# Designing a minibinder for a bacterial helix-turn-helix domain protein

The target is a bacterial helix-turn-helix domain protein: MAKRLNQDTIIKLGHKIRIERQKRKMSQEKLAELAELNRNFVGMVERGETNITVKNIESIANAFEINIHELFVFII

The starting minibinder is: EEVSEAELRLLIRFAAFLRRNSDDEDMRILYSIFRSFVRSVRRGRFSARRFKRTFENIFEVAESFVSPEMEERVEEFMRRNQ

Backbone model:
Amino acid sequence: MAKRLNQDTIIKLGHKIRIERQKRKMSQEKLAELAELNRNFVGMVERGETNITVKNIESIANAFEINIHELFVFII
Amino acid sequence: EEVSEAELRLLIRFAAFLRRNSDDEDMRILYSIFRSFVRSVRRGRFSARRFKRTFENIFEVAESFVSPEMEERVEEFMRRNQ
């Protein structure tokens, strides 16, 4: 059964993903390519406009070459 | 403030619990998240405040993806490890 994250977590995670991508000077298109995701989906995730699965989270962390738990260290 | 031994022990026990219950891909991924978190805490990478916030963030994700059956097991774990 598909589950969804609460609204607050979705927004914070999206913000974290945007920060990590920008630190690497990576376009949304490049992140989507590395994580094997759709570019529009990446944009929606960063804006907190869509749900995200743990599989998506793993793929994004791998694209950033960081440990998965680091995506949950929210700066704000 | 440093992460207490009790907090780290709870995290380690929860990671072990997830490993014993990793019978699908979502649970395997959740286990890998907590495993990497344990390693980072052991390396001294977390203040007590950041540890608590990060634990809560990851735990909310874990709760979102566990089955109703697993949810009961998580609740049992939490009761036993207070």

All structures here are computed, as is every verdict on whether a change helps, hurts or preserves binding; nothing is measured.

1. The first substitution is S32→R, in the binder's second helix, where serine only grazes the target's I68. Computed binding goes up, and this design becomes the template for further changes. Arginine forms a salt bridge with the target's E58, so the gain probably comes from pairing with a charge that serine could not reach.

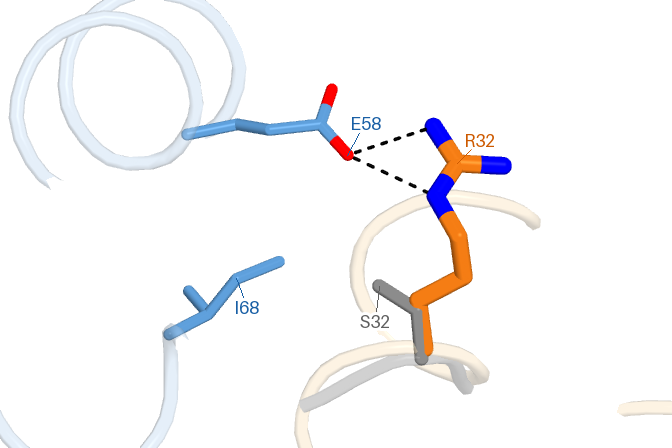
S32→R beside the target's E58 and I68, with the old side chain gray, the new one orange and target residues blue. Here and below, any dashes link polar atoms that lie close in one sampled model; the text goes by what most predictions agree on, which may be fewer bonds.

2. In the third helix, I58→Y replaces an isoleucine resting against the target's F72. The design comes out far behind in the prediction, and the template stands. The binder can no longer be placed reliably, perhaps because a bulky ring with a hydroxyl does not fit this hydrophobic spot.

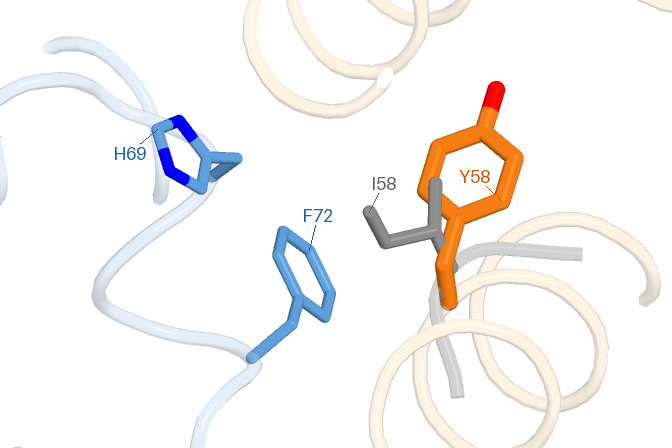
I58→Y with the target's H69 and F72.

3. F65→N changes a third-helix phenylalanine that lies against the target's T53 and V54. This design is predicted to bind more tightly and takes over as the template. Asparagine keeps those contacts and adds a hydrogen bond to the backbone of V54, suggesting that a small polar partner suits this site better than a large ring.

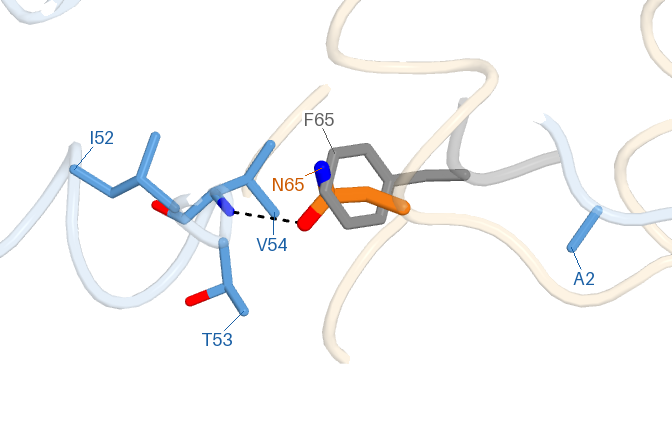
F65→N near the target's A2, I52, T53 and V54.

4. R32→W swaps out the arginine paired with the target's E58. Computed binding goes down, so arginine stays. Tryptophan only brushes E58 and has no charge to offer it, which likely explains the loss. The binder's S40 also loses its hydrogen bond to the target's H69.

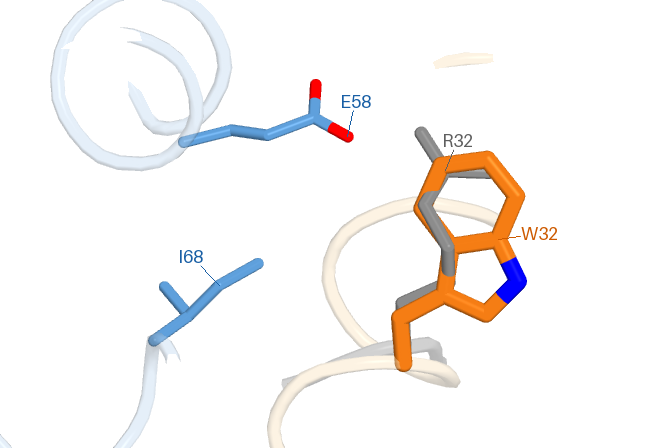
R32→W with the target's E58 and I68.

5. Next is T54→N, at a third-helix threonine touching the target's F72. Predicted binding falls sharply, and the substitution is dropped. Asparagine makes only faint contact with the target's F72 and V73, while the binder's I33 and F46 lose touch with F72 and V73, respectively. A new salt bridge from the binder's E71 to the target's K3 does not compensate. Threonine's branched, partly nonpolar shape seems to help seat this patch.

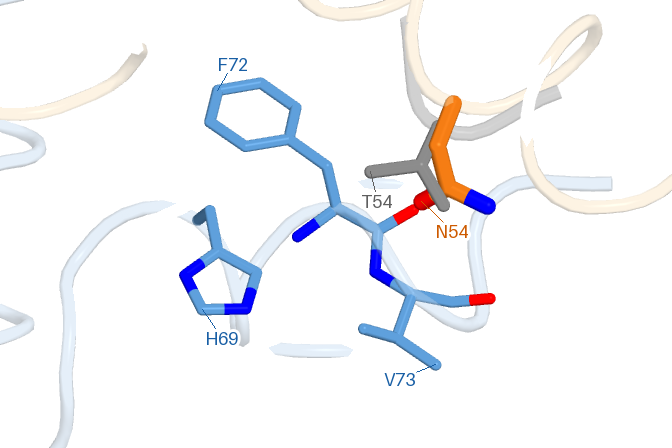
T54→N beside the target's H69, F72 and V73.

6. This design combines D26→T and I33→L in the second helix with V61→M and S64→A in the third. On the target, D26 touches V54; I33 touches I68, H69 and F72; V61 meets L5 and F72; and S64 meets L5. The combination comes out ahead in the prediction and becomes the template.

Methionine extends its reach to the target's T53 and V54. Alanine adds contact with the target's K3, including a backbone-to-backbone hydrogen bond, and the binder's E71 forms a salt bridge with K3. Leucine keeps isoleucine's partners, while threonine draws back from V54. Fuller packing and a closer approach to the target's N-terminus may both help, but no single substitution can take the credit.

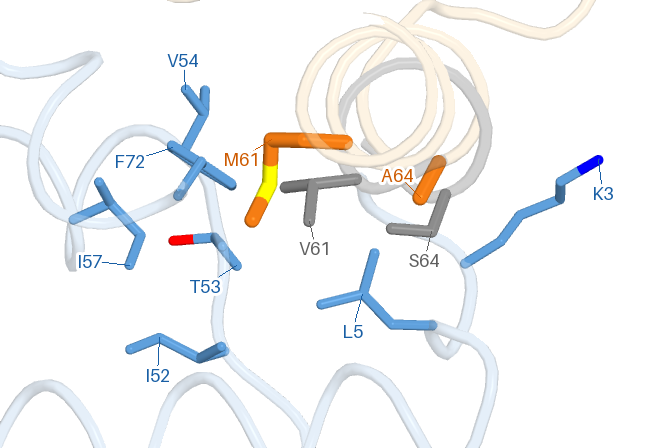
V61→M and S64→A among target residues including K3, L5, T53, V54 and F72.

7. E71→W, in the fourth helix, replaces the glutamate paired with the target's K3. Computed binding holds about level, and the template is kept. Tryptophan finds no lasting partner, so the salt bridge appears dispensable. Elsewhere, the binder's S36 gains contact with the target's N67, L30 leaves the target's V54, and S40 loses its hydrogen bond.

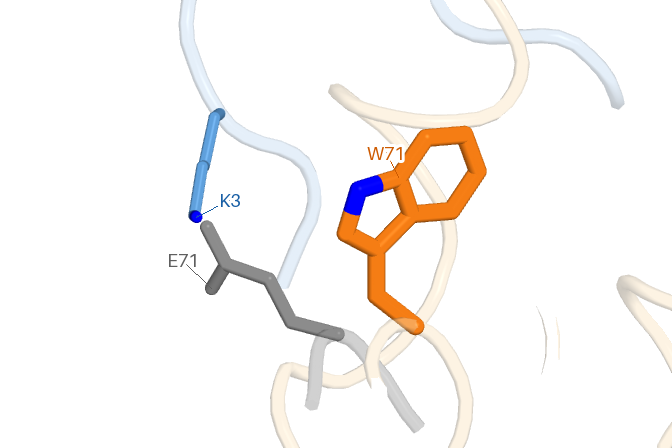
E71→W with the target's K3.

8. E25→D, E60→D, M61→E and E71→R arrive together. In the template, E25 and E71 pair with the target's K55 and K3. E60 touches the target's L5 and hydrogen-bonds to T9 and the N6 backbone, while M61 lies among the target's L5, T53, V54 and F72. The design is predicted to bind far more weakly and is set aside. No dependable complex emerges. Burying a charge at position 61 is a plausible cause, though the shortened acids and the charge reversal could contribute.

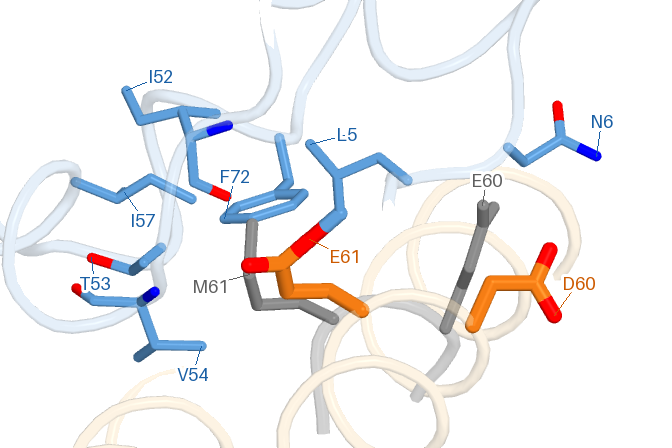
M61→E and E60→D near target residues including L5, N6, T53, V54 and F72.

9. P68→E alters a fourth-helix proline with no persistent target contact. The prediction is essentially unchanged, and proline remains. Glutamate does not engage the target either, which probably explains the tie.

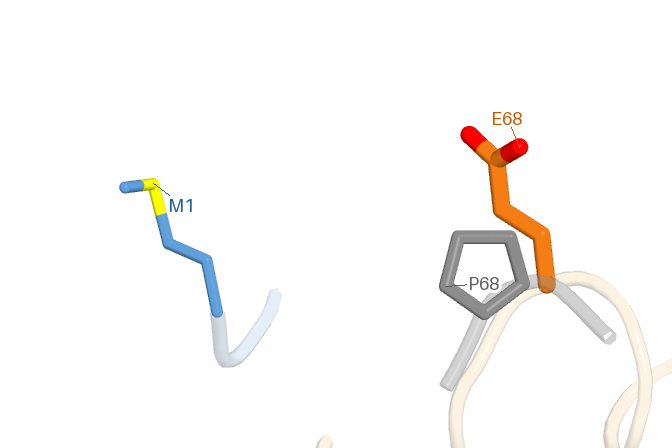
P68→E with the target's M1.

10. A64→L enlarges the alanine that sits against the target's K3 and L5 and bonds to the K3 backbone. Computed binding drops steeply, so alanine is retained. Leucine adds contact with the target's R4, but the backbone hydrogen bond disappears. The binder's L33, E60 and M61 also lose their packing against the target's F72, T9 and T53, respectively. The extra bulk seems to wedge the surfaces apart.

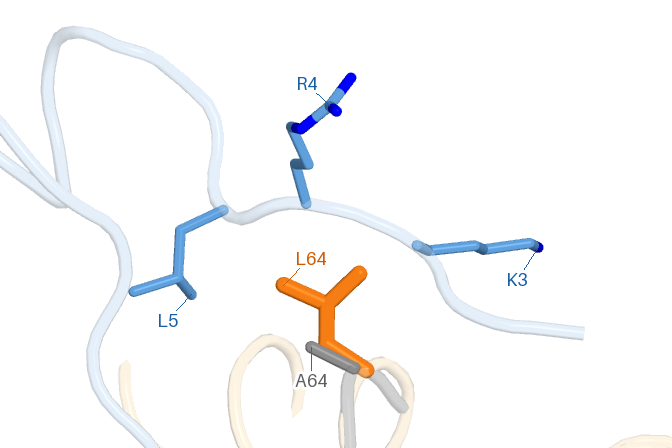
A64→L against the target's K3, R4 and L5.

11. N65→D turns the amide bonded to the backbone of the target's V54 into an acid. This one comes out behind in the prediction and is not kept. Aspartate still makes a hydrogen bond there and touches the target's T53, although the binder's S40 loses its bond to the target's H69. The local contacts do not explain the decline; partly burying a charge may be costly.

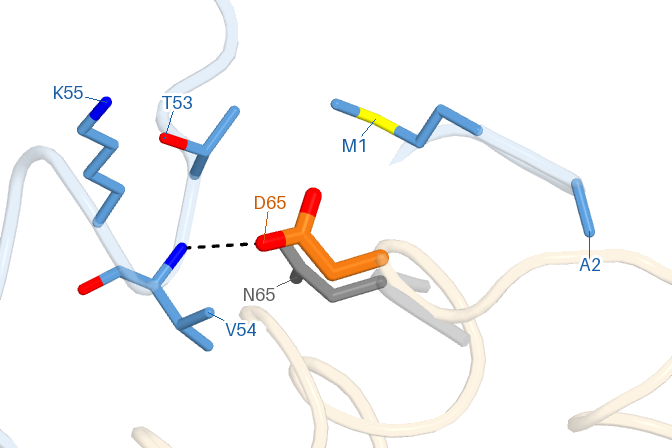
N65→D near target residues including T53, V54 and K55.

12. In the third helix, N57→R replaces an asparagine that touches the target's F72 and F74 and hydrogen-bonds to the F72 backbone. Predicted binding hardly moves, leaving the template in place. Arginine lies against both rings but gives up the bond and brings its charge near the target's positive K12. The preserved packing may be what matters most here.

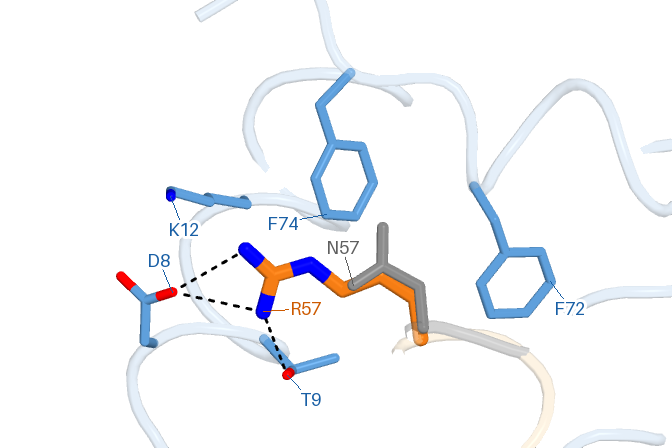
N57→R with the target's D8, T9, K12, F72 and F74.

13. R50→L changes a third-helix arginine leaning on the target's V73. The design ties with the template in the prediction and is not adopted. Leucine makes the same contact, suggesting that arginine's hydrocarbon stem serves here and its charge is optional.

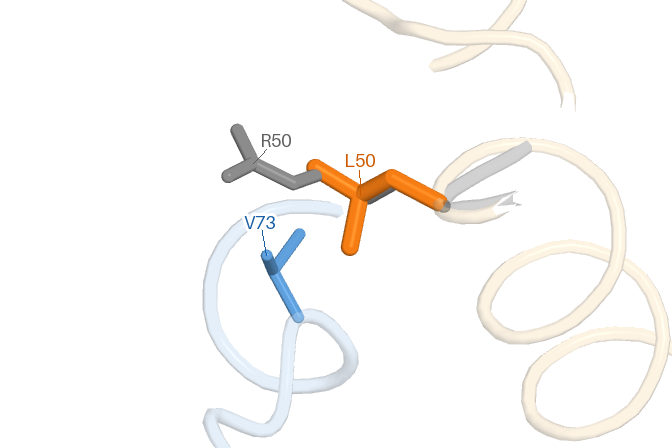
R50→L beside the target's V73.

14. The second helix receives I29→V, R32→P, L33→F and F37→I. On the target, I29 touches V54, K55 and E58; R32 pairs with E58; L33 meets I68, H69 and F72; and F37 touches H69. Computed binding goes down heavily, and none of these carries forward. The binder's position becomes uncertain. Proline removes the charge and could disrupt the helix, and phenylalanine may crowd its site, but their effects cannot be separated from the rest.

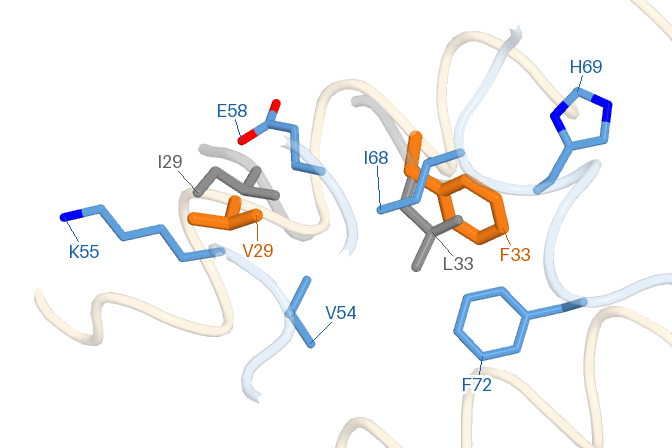
L33→F and I29→V with the target's V54, K55, E58, I68, H69 and F72.

15. E1→D shortens the binder's first residue, which has no stable contact with the target. Computed binding is about the same, and the template stays. Aspartate is likewise away from the interface, where such a conservative swap should matter little.

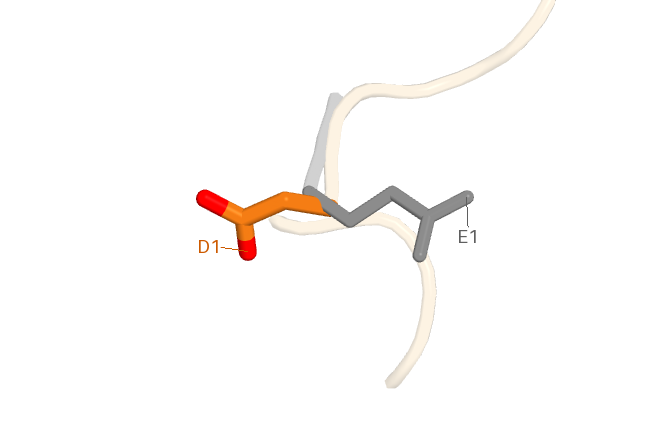
E1→D, with no target residue close enough to be drawn.

16. I29→V, L30→E, M61→Q and N65→V all change residues touching the target's V54, including the asparagine bonded to its backbone. The design lands far behind in the prediction and is discarded. With no trustworthy arrangement to inspect, the cause is uncertain. Plausibly, the polar replacements spoil the hydrophobic cover around V54, while valine at 65 cannot supply a side-chain hydrogen bond.

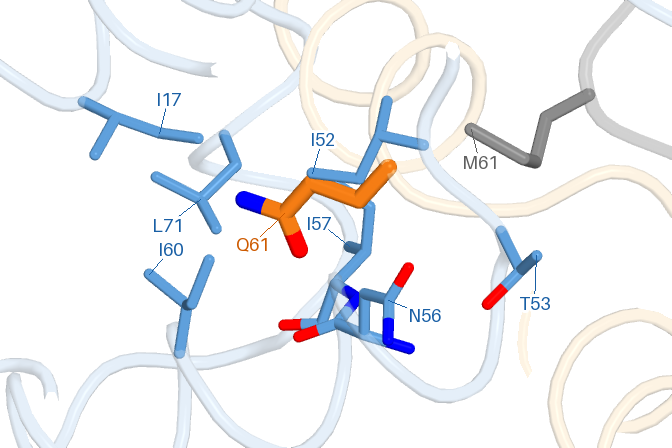
M61→Q, with the variant laid onto the template's pose, near target residues including I52, T53 and I57.

17. This design makes R35→A, F37→L and S40→G in the second helix, plus Q82→A at the tail. R35 and Q82 have no regular target partners, whereas F37 and S40 touch the target's H69, the serine through a hydrogen bond. Predicted binding shows no real change, so the template holds. Leucine maintains contact with H69, while glycine loses the bond and only skims it. Neither the ring nor that bond looks essential, at least in this combination.

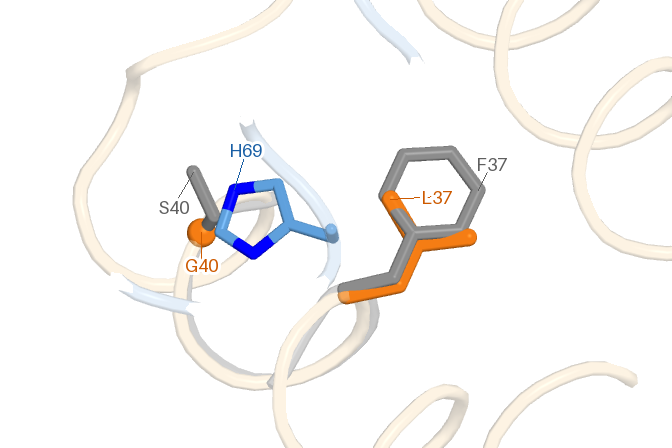
F37→L and S40→G beside the target's H69.

18. L33→M comes with E60→S, A64→L and N65→S. On the target, L33 meets I68, H69 and F72, E60 bonds to N6 and T9, and A64 and N65 bond to the backbones of K3 and V54. The design is predicted to bind more weakly and is not taken up. Methionine keeps leucine's partners, but the hydrogen bonds from positions 60, 64 and 65 vanish, as does that from the binder's S40. These losses probably contribute, and A64→L was already unfavorable alone.

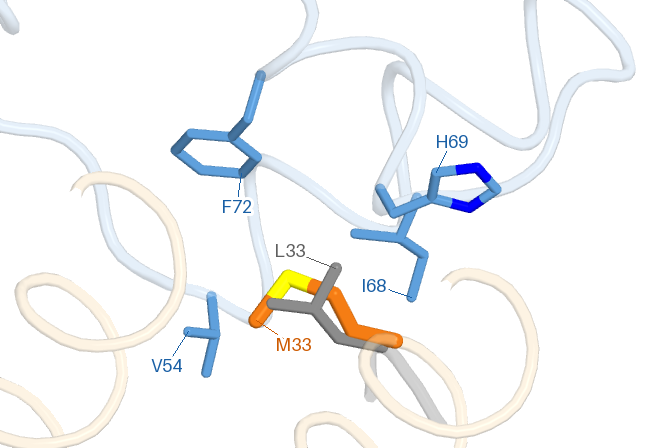
L33→M with the target's V54, I68, H69 and F72.

The best overall is design 6, carrying D26→T, S32→R, I33→L, V61→M, S64→A and F65→N. It has a confidently modelled interface and is predicted to bind much more tightly than the starting minibinder.

Its sequence is: EEVSEAELRLLIRFAAFLRRNSDDETMRILYRLFRSFVRSVRRGRFSARRFKRTFENIFEMAEANVSPEMEERVEEFMRRNQ

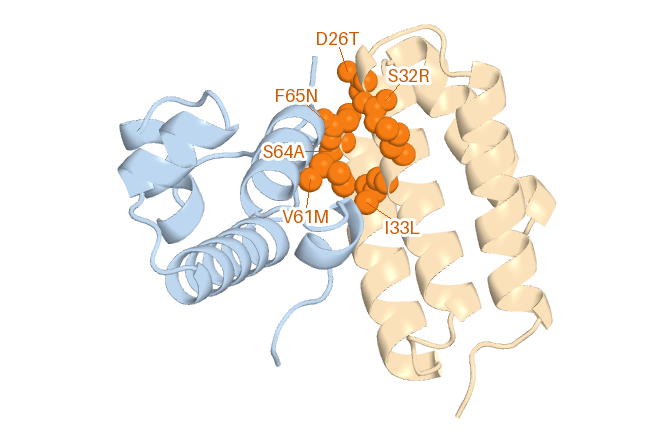
The final complex, with the target pale blue, the binder pale orange and side chains that differ from the start as orange spheres.

The predictions favor a binder whose second and third helices cover the target's V54 and F72 with well-fitted, largely nonpolar side chains. On the binder, that means threonine at 54 and isoleucine at 58, along with I29, L30, L33 and M61, though the evidence for this latter group comes from combined substitutions.

Around that core, they favor arginine at 32 for the target's E58, neutral asparagine at 65 for the V54 backbone, and a small residue at 64 beside the target's K3 and L5. The binder's E60 and S36 supply further modelled hydrogen bonds, to the target's T9 and H69, but neither was changed alone. Binder positions 1, 50, 57, 68 and 71 tolerate the replacements tried, as do 35, 37, 40 and 82 together.

The predictions argue against extra bulk at binder positions 58 and 64, asparagine at 54, an acid at 65 and losing the positive charge at 32. More tentatively, they disfavor proline within the second helix and polar or charged side chains at 30 and 61.